# Reshaping a minibinder against a Paenibacillus chitinase

The target is a chitinase from an unclassified Paenibacillus.

Target sequence: MLSWNFNYGLFSSIIYGDKSVLLDNPEIVAADGKIGYMTAILFWMTPQVPKPSAHDVMVGRWKPNAQERSLGLDSPGFGITIMVLNGLEANLGETEGSPVQRRAGHYRDITKRMGIDITGEKVDTLNMKPFES

Starting binder sequence: MSKSELERILNKWTKTGDETMKLYNKLVKESDSDDYTELFIEAFIEVVKKDKDGKKPVNFVAFHL

Predicted complex (target, then binder):
């Protein structure tokens, strides 16, 4: 997949100083726990047009534009990070036990137990369409 | 992001993960509970709450869910 190859080259450049390492040896991401964790961190922290970084969403640095609002991407929050990481999960929020609802459930439970107020935050992906380029 | 920024985050988050596993293993040994998911969540929350540098702990939480 094209976006996967772009990410592998970019992340390889940052980790190794050489885009070819992960492009030529993508299996390293699955086989080496440290490299796998580093690439996951990079994926979280790196904006990739047209998407914001999930980090920027969670720290309140992202605001939707008019096109994003028309796609249902109008409420910053945990749900937007799901769309950033995997837009295939769009509109999955109504099924009990779905991956989206399980993640949202954990997020609600953990933030509540930490004393963090998430009132009004959109935590699932219901009625969202993927980011458009 | 630079490699040095990535390594800083990696080291901090790995340390938090190691501390969580250490506390989780202690809770498993000391508890009569067999709800291991709850014991892990308890350990995770306790470790994350202690992080005074974490002004936005939801970012760390969201990343790991």

Every structure and outcome here is a computed prediction, and none comes from a laboratory measurement.

## Helix 3 and the start of helix 1

Is predicted binding to the target enhanced by A62G+F63L? No, it is diminished. In the binder's helix 3, A62 rests against target W44, M58 and F78, while glycine only grazes W44 and F78. Leucine at 63 keeps the phenylalanine's contacts with target A40, I41 and W44 but misses Y37. Both changes remove nonpolar surface, and glycine tends to loosen a helix, so either could be responsible. The starting design remains the template, the best design so far, on which the next round builds.

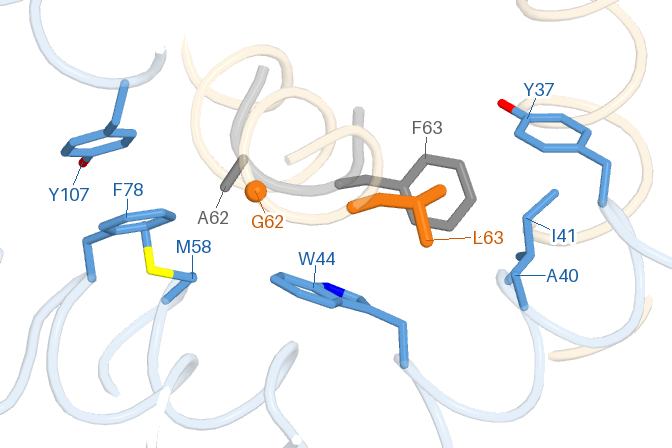
A62G+F63L beside target Y37, W44, M58 and F78, with old side chains in gray, new ones in orange and target residues in blue. The close-ups each come from a single predicted structure, whose polar contacts are dashed; some don't hold up in repeat predictions, and the text doesn't count them.

Does E7K+V58A represent an improvement in predicted binding? Yes, an improvement. In helix 1, E7 has no steady partner, whereas lysine lies against target I14, probably using its long hydrocarbon stem. In helix 3, alanine trades valine's packing against target M58 and I116 for glancing contact with those residues and Y107. Meanwhile, binder L6 and I9 take over from M1 against target M45. This round cannot divide the credit between the changes, and both enter the template.

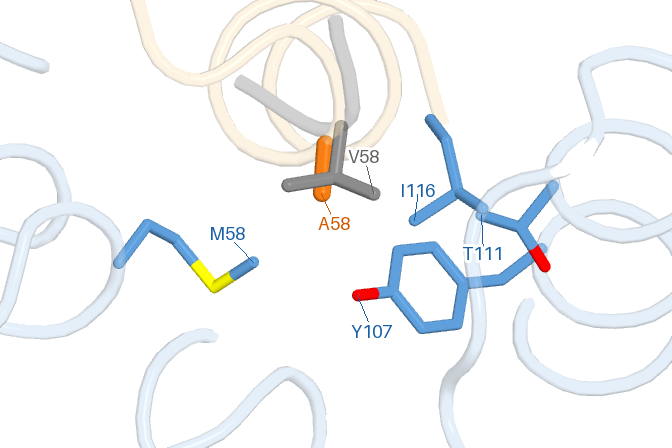
V58A beside target M58, Y107, T111 and I116.

If A62I goes into the binder, is the modelled complex more or less stable? Less stable. Isoleucine keeps target F78 but leaves W44 and M58 for H106, Y107 and I110. In helix 2, binder F44 loses target I110, and binder I45 and V48 lose target M114. The larger, branched side chain seems to make its contacts at that helix's expense.

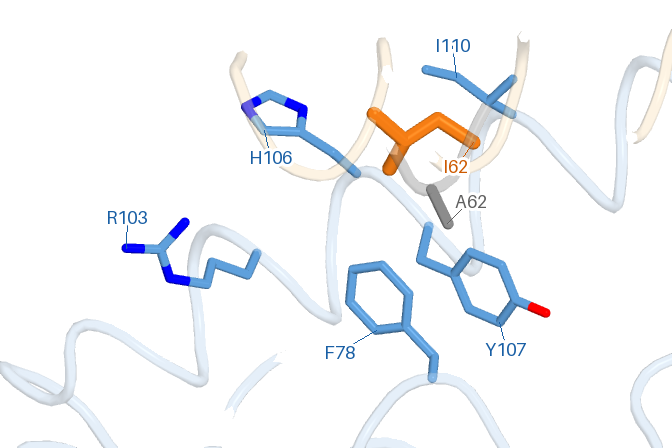
A62I among target F78, H106, Y107 and I110, with the old binder laid onto the new pose.

Would A62M hurt the binder's predicted grip? Yes, it is expected to weaken it. Methionine reaches target I41 and W44, giving up alanine's contacts with target M58 and F78, and binder N59 loses its hydrogen bonds to target W44 and H55. Since a flexible side chain also fares poorly, the likely difficulty is size rather than branching alone. A62 stays.

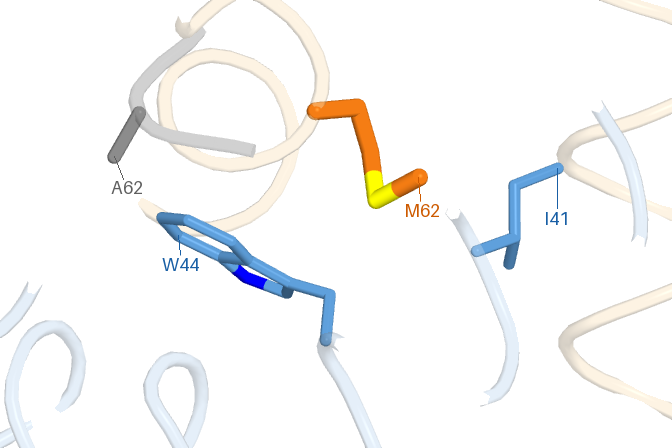
A62M beside target I41 and W44, with the old binder laid onto the new pose.

## The target-facing sides of the three helices

Would W13L+F63E bind less well than the template? Yes, it is predicted to bind far less well. In the template, W13 of helix 1 covers target I41, W44 and M45, and F63 meets target Y37, A40, I41 and W44. The variant cannot be placed reliably on the target, so its contacts are unknown. Shrinking one aromatic residue and replacing the other with a charge plausibly undermines this nonpolar patch, though the two effects cannot be separated.

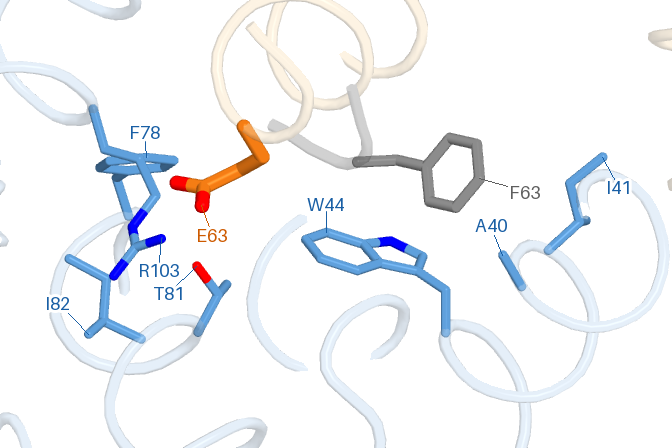
F63E near target A40, I41, W44 and F78, with the variant laid onto the earlier design's pose.

True or false: I45N would boost the binder's affinity? False; predicted affinity falls sharply. From helix 2, I45 presses against target I110, R113 and M114, whereas asparagine merely brushes M114. Binder V48 also loses its hold on target M114. A polar amide is costly to take out of water and probably a poor substitute for isoleucine on this largely greasy surface.

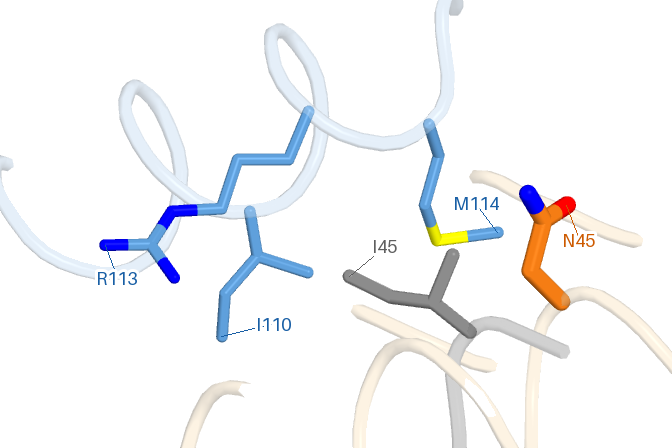
I45N facing target I110, R113 and M114.

Is predicted binding enhanced by F60M? No, it is essentially unaltered. F60, in helix 3, only skims target Y37, and methionine finds no lasting partner. In this pose the position appears to have little to lose, and the template keeps its phenylalanine.

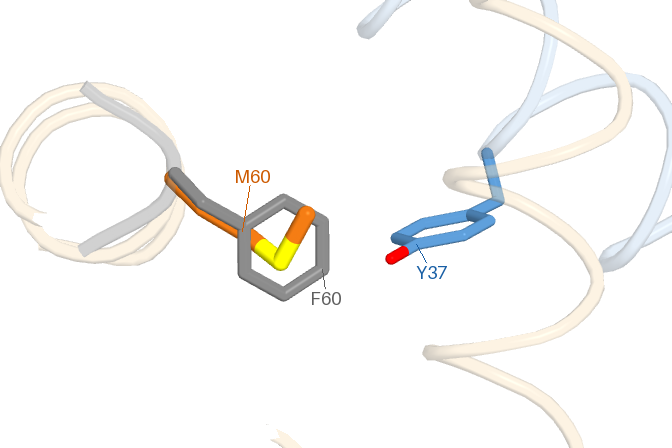
F60M near target Y37.

Does W13Y represent an improvement in predicted binding? No, a large regression. Tyrosine retains target I41 but loses tryptophan's contacts with target W44 and M45, and binder L65 parts from target F78. Here position 13 is changed alone, and being aromatic is not enough: the breadth of tryptophan's fused rings seems necessary to span the patch.

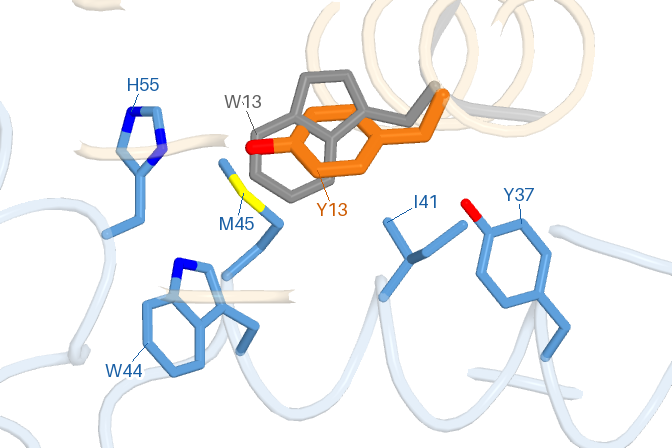
W13Y beside target I41, W44 and M45.

## Helix 3 around target W44 and Y107

With N59D in the binder, is the modelled complex more or less stable? More stable. Like asparagine, aspartate hydrogen-bonds to target W44 and H55 and lies against M58 and V59, and it now also nestles against H55. A carboxylate may accept stronger hydrogen bonds than an amide, although such similar contacts do not settle the reason. D59 joins the template.

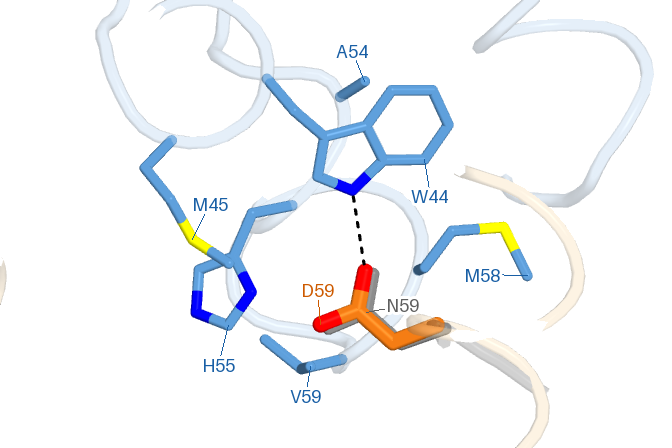
N59D among target W44, H55, M58 and V59.

Would D59F hurt the binder's grip? No, it is predicted to improve it. Phenylalanine gives up the hydrogen bonds to target W44 and H55 and settles among target W44, M58, Y107 and I116. Burying a ring in these surroundings probably more than repays the lost polar contacts, so one position can apparently serve through quite different chemistries.

The pose also shifts. In helix 2, binder T37 gains target H106 and binder I41 gains target R113, while binder F44 and V48 lose target I110 and M114, respectively. Binder F60 now lies against target A40, I41 and W44, where binder F63 sat before. F59 is carried forward, and the new pose with it.

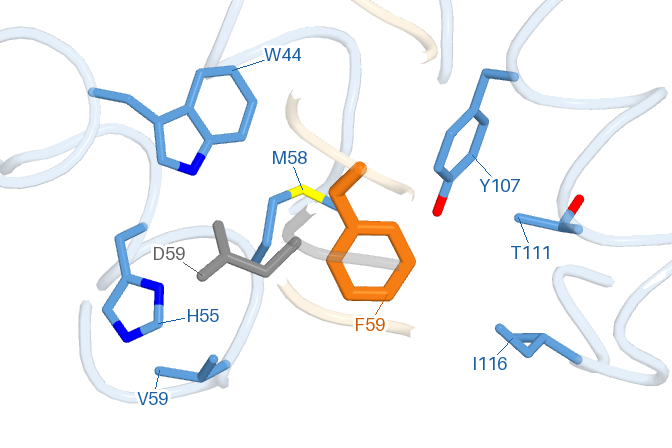
D59F among target W44, H55, M58, Y107 and I116.

Would F63L bind less well than this template? No, it is predicted to bind about as well. F63 now occupies a pocket formed by target W44, F78, I82, L85 and R103. Leucine keeps most of that packing, exchanging R103 for T81, and preserves the backbone hydrogen bond to target R103. Nonpolar bulk seems to matter more here than aromaticity. With no clear gain, F63 stays.

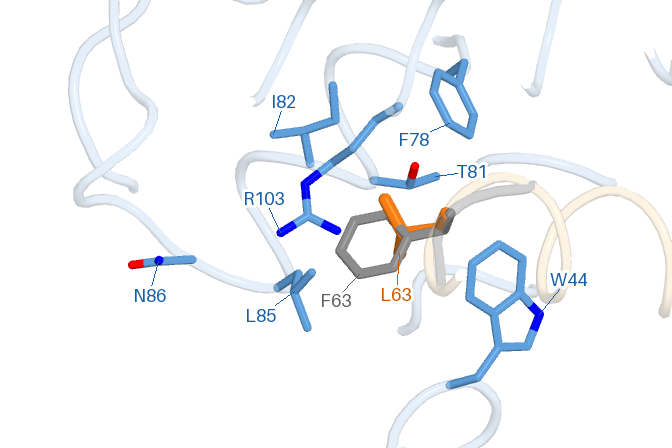
F63L among target W44, F78, T81, I82, L85 and R103.

True or false: in the shifted pose, A62I would boost affinity? False; predicted affinity drops steeply. Alanine touches only target Y107, while isoleucine adds F78, H106 and I110. Yet binder T37, K56 and A58 lose target H106, H55 and M114, respectively. As in the earlier pose, extra bulk at 62 appears to disturb the fit elsewhere.

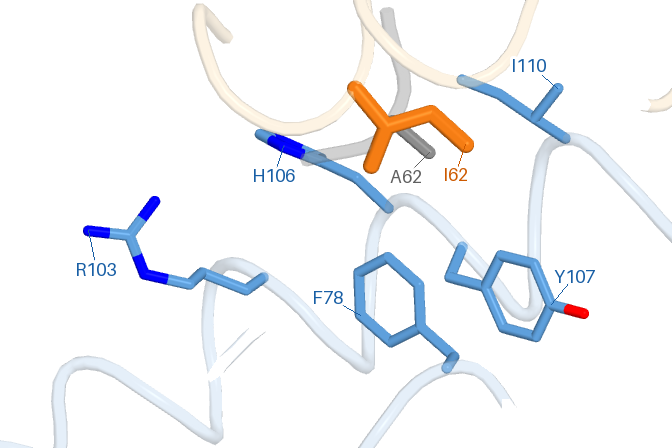
A62I beside target F78, R103, H106, Y107 and I110.

## Helix 1 and the C-terminal region

Is predicted binding enhanced by K56N+L65N? No, it is greatly diminished. K56, in helix 3, lies along target H55 and V59, where the shorter asparagine makes no steady contact. The terminal L65 leans on target H106 and has a backbone hydrogen bond to target R102, while its replacement only brushes that area. The pose moves, and binder W13 loses target M45. Either change could be to blame, and neither is kept.

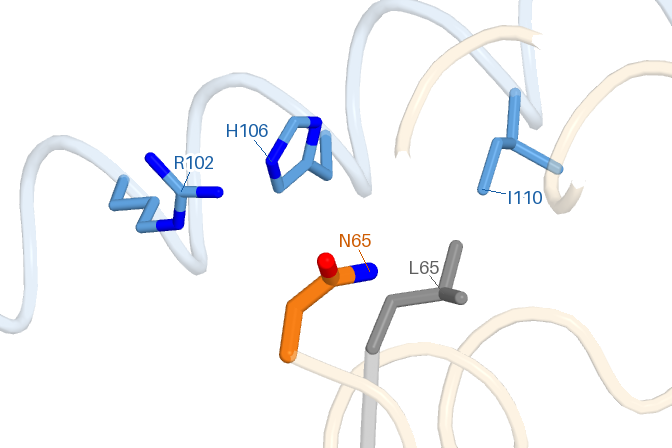
L65N near target R102, H106 and I110.

Does L6Y+W13I represent an improvement in predicted binding? No, a severe regression. Tyrosine at 6 keeps leucine's contacts with target I14, L42 and M45, and adds target L10 and a hydrogen bond to target T46. Isoleucine at 13 keeps target I41 and gains a backbone hydrogen bond to target Y37, but loses W44 and M45. The resemblance to W13Y casts suspicion on position 13, although the effect of L6Y alone is unknown.

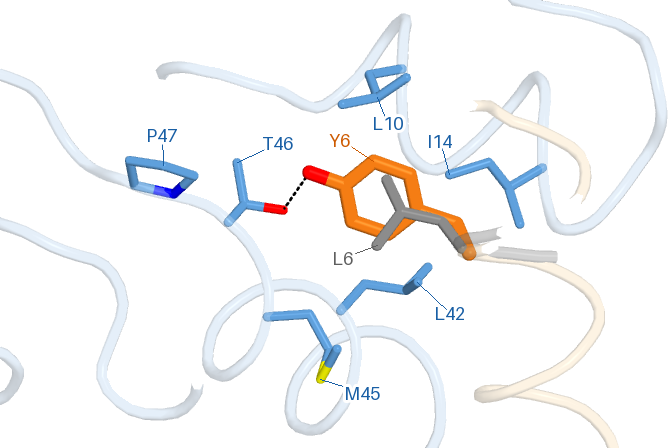
L6Y among target L10, I14, L42, M45 and T46.

If D18S goes into the binder, is the modelled complex more or less stable? About equally stable. D18, in helix 1, forms a salt bridge with target K34, and serine puts nothing in its place. The pair may be worth little because water already accommodates both charges well. The template keeps D18.

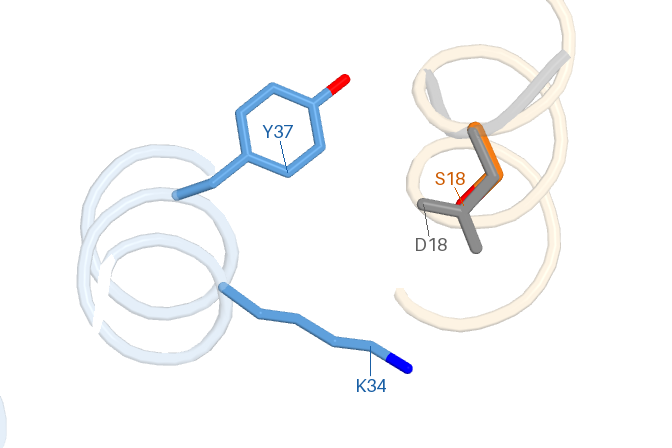
D18S near target K34 and Y37.

Would K7S hurt the binder's grip? No, predicted binding holds steady. Lysine rests against target I14, which serine hardly reaches, and elsewhere binder H64 picks up target W44. The lysine contact thus looks dispensable in this pose, though that does not establish its role when it arrived with V58A. K7 remains.

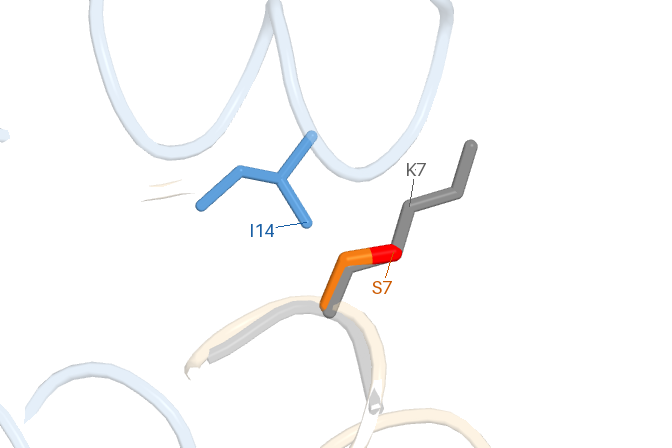
K7S beside target I14.

Would L65T bind less well than the template? Yes, it is predicted to bind far less well. Threonine keeps leucine's backbone hydrogen bond to target R102 and its contact with target H106, even adding a hydrogen bond to that histidine. These local contacts do not explain the result. Binder T37, I41 and K55 do lose target H106, R113 and I116, respectively, so leucine may help to seat the surrounding helices.

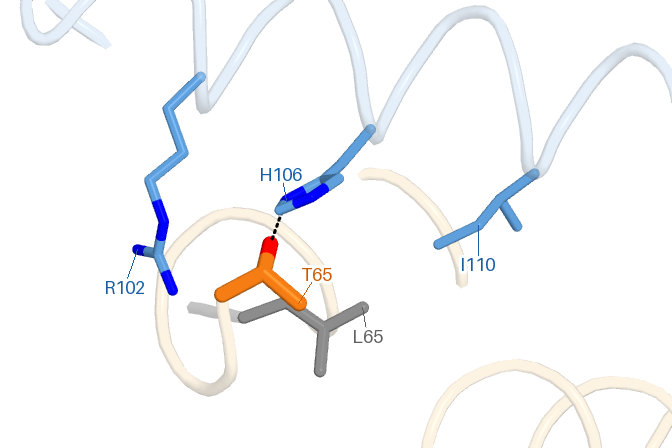
L65T beside target R102, H106 and I110.

## The whole interface

The best design carries E7K+V58A+N59F, with position 59 reached by way of aspartate. It is predicted to bind far better than the starting design, and its interface is modelled with confidence.

Final binder sequence: MSKSELKRILNKWTKTGDETMKLYNKLVKESDSDDYTELFIEAFIEVVKKDKDGKKPAFFVAFHL

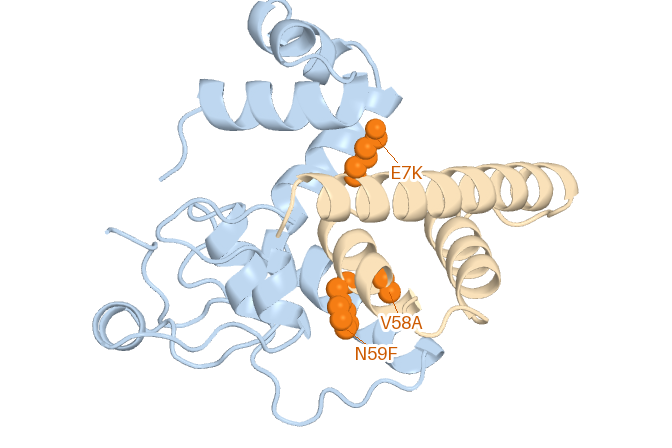
The final complex, with the target in pale blue, the binder in pale orange and the side chains that differ from the start as orange spheres.

What does this target want from a binder? The predictions favor a broad nonpolar face built from all three helices. In helix 1, they favor tryptophan at 13 across target I41, W44 and M45, accompanied by the binder's aliphatic L6, I9 and L10. In helix 2, they favor a hydrophobic residue at 45, which with binder I41 covers target I110, R113 and M114.

In helix 3, they favor phenylalanine at 59 among target W44, M58, Y107 and I116, a small alanine at 62, and phenylalanine or, in the final pose, leucine at 63. Leucine is preferred at the terminal position 65. Binder K7 and D18 each tolerate serine, whereas the tolerance at 60 is seen only before the pose shifts and brings that ring into the interface.

The predictions argue against shrinking W13, enlarging A62, or putting small polar residues at 45 or 65. They also favor judging each change across the whole interface, because a side chain can gain contacts of its own while the design as a whole loses ground.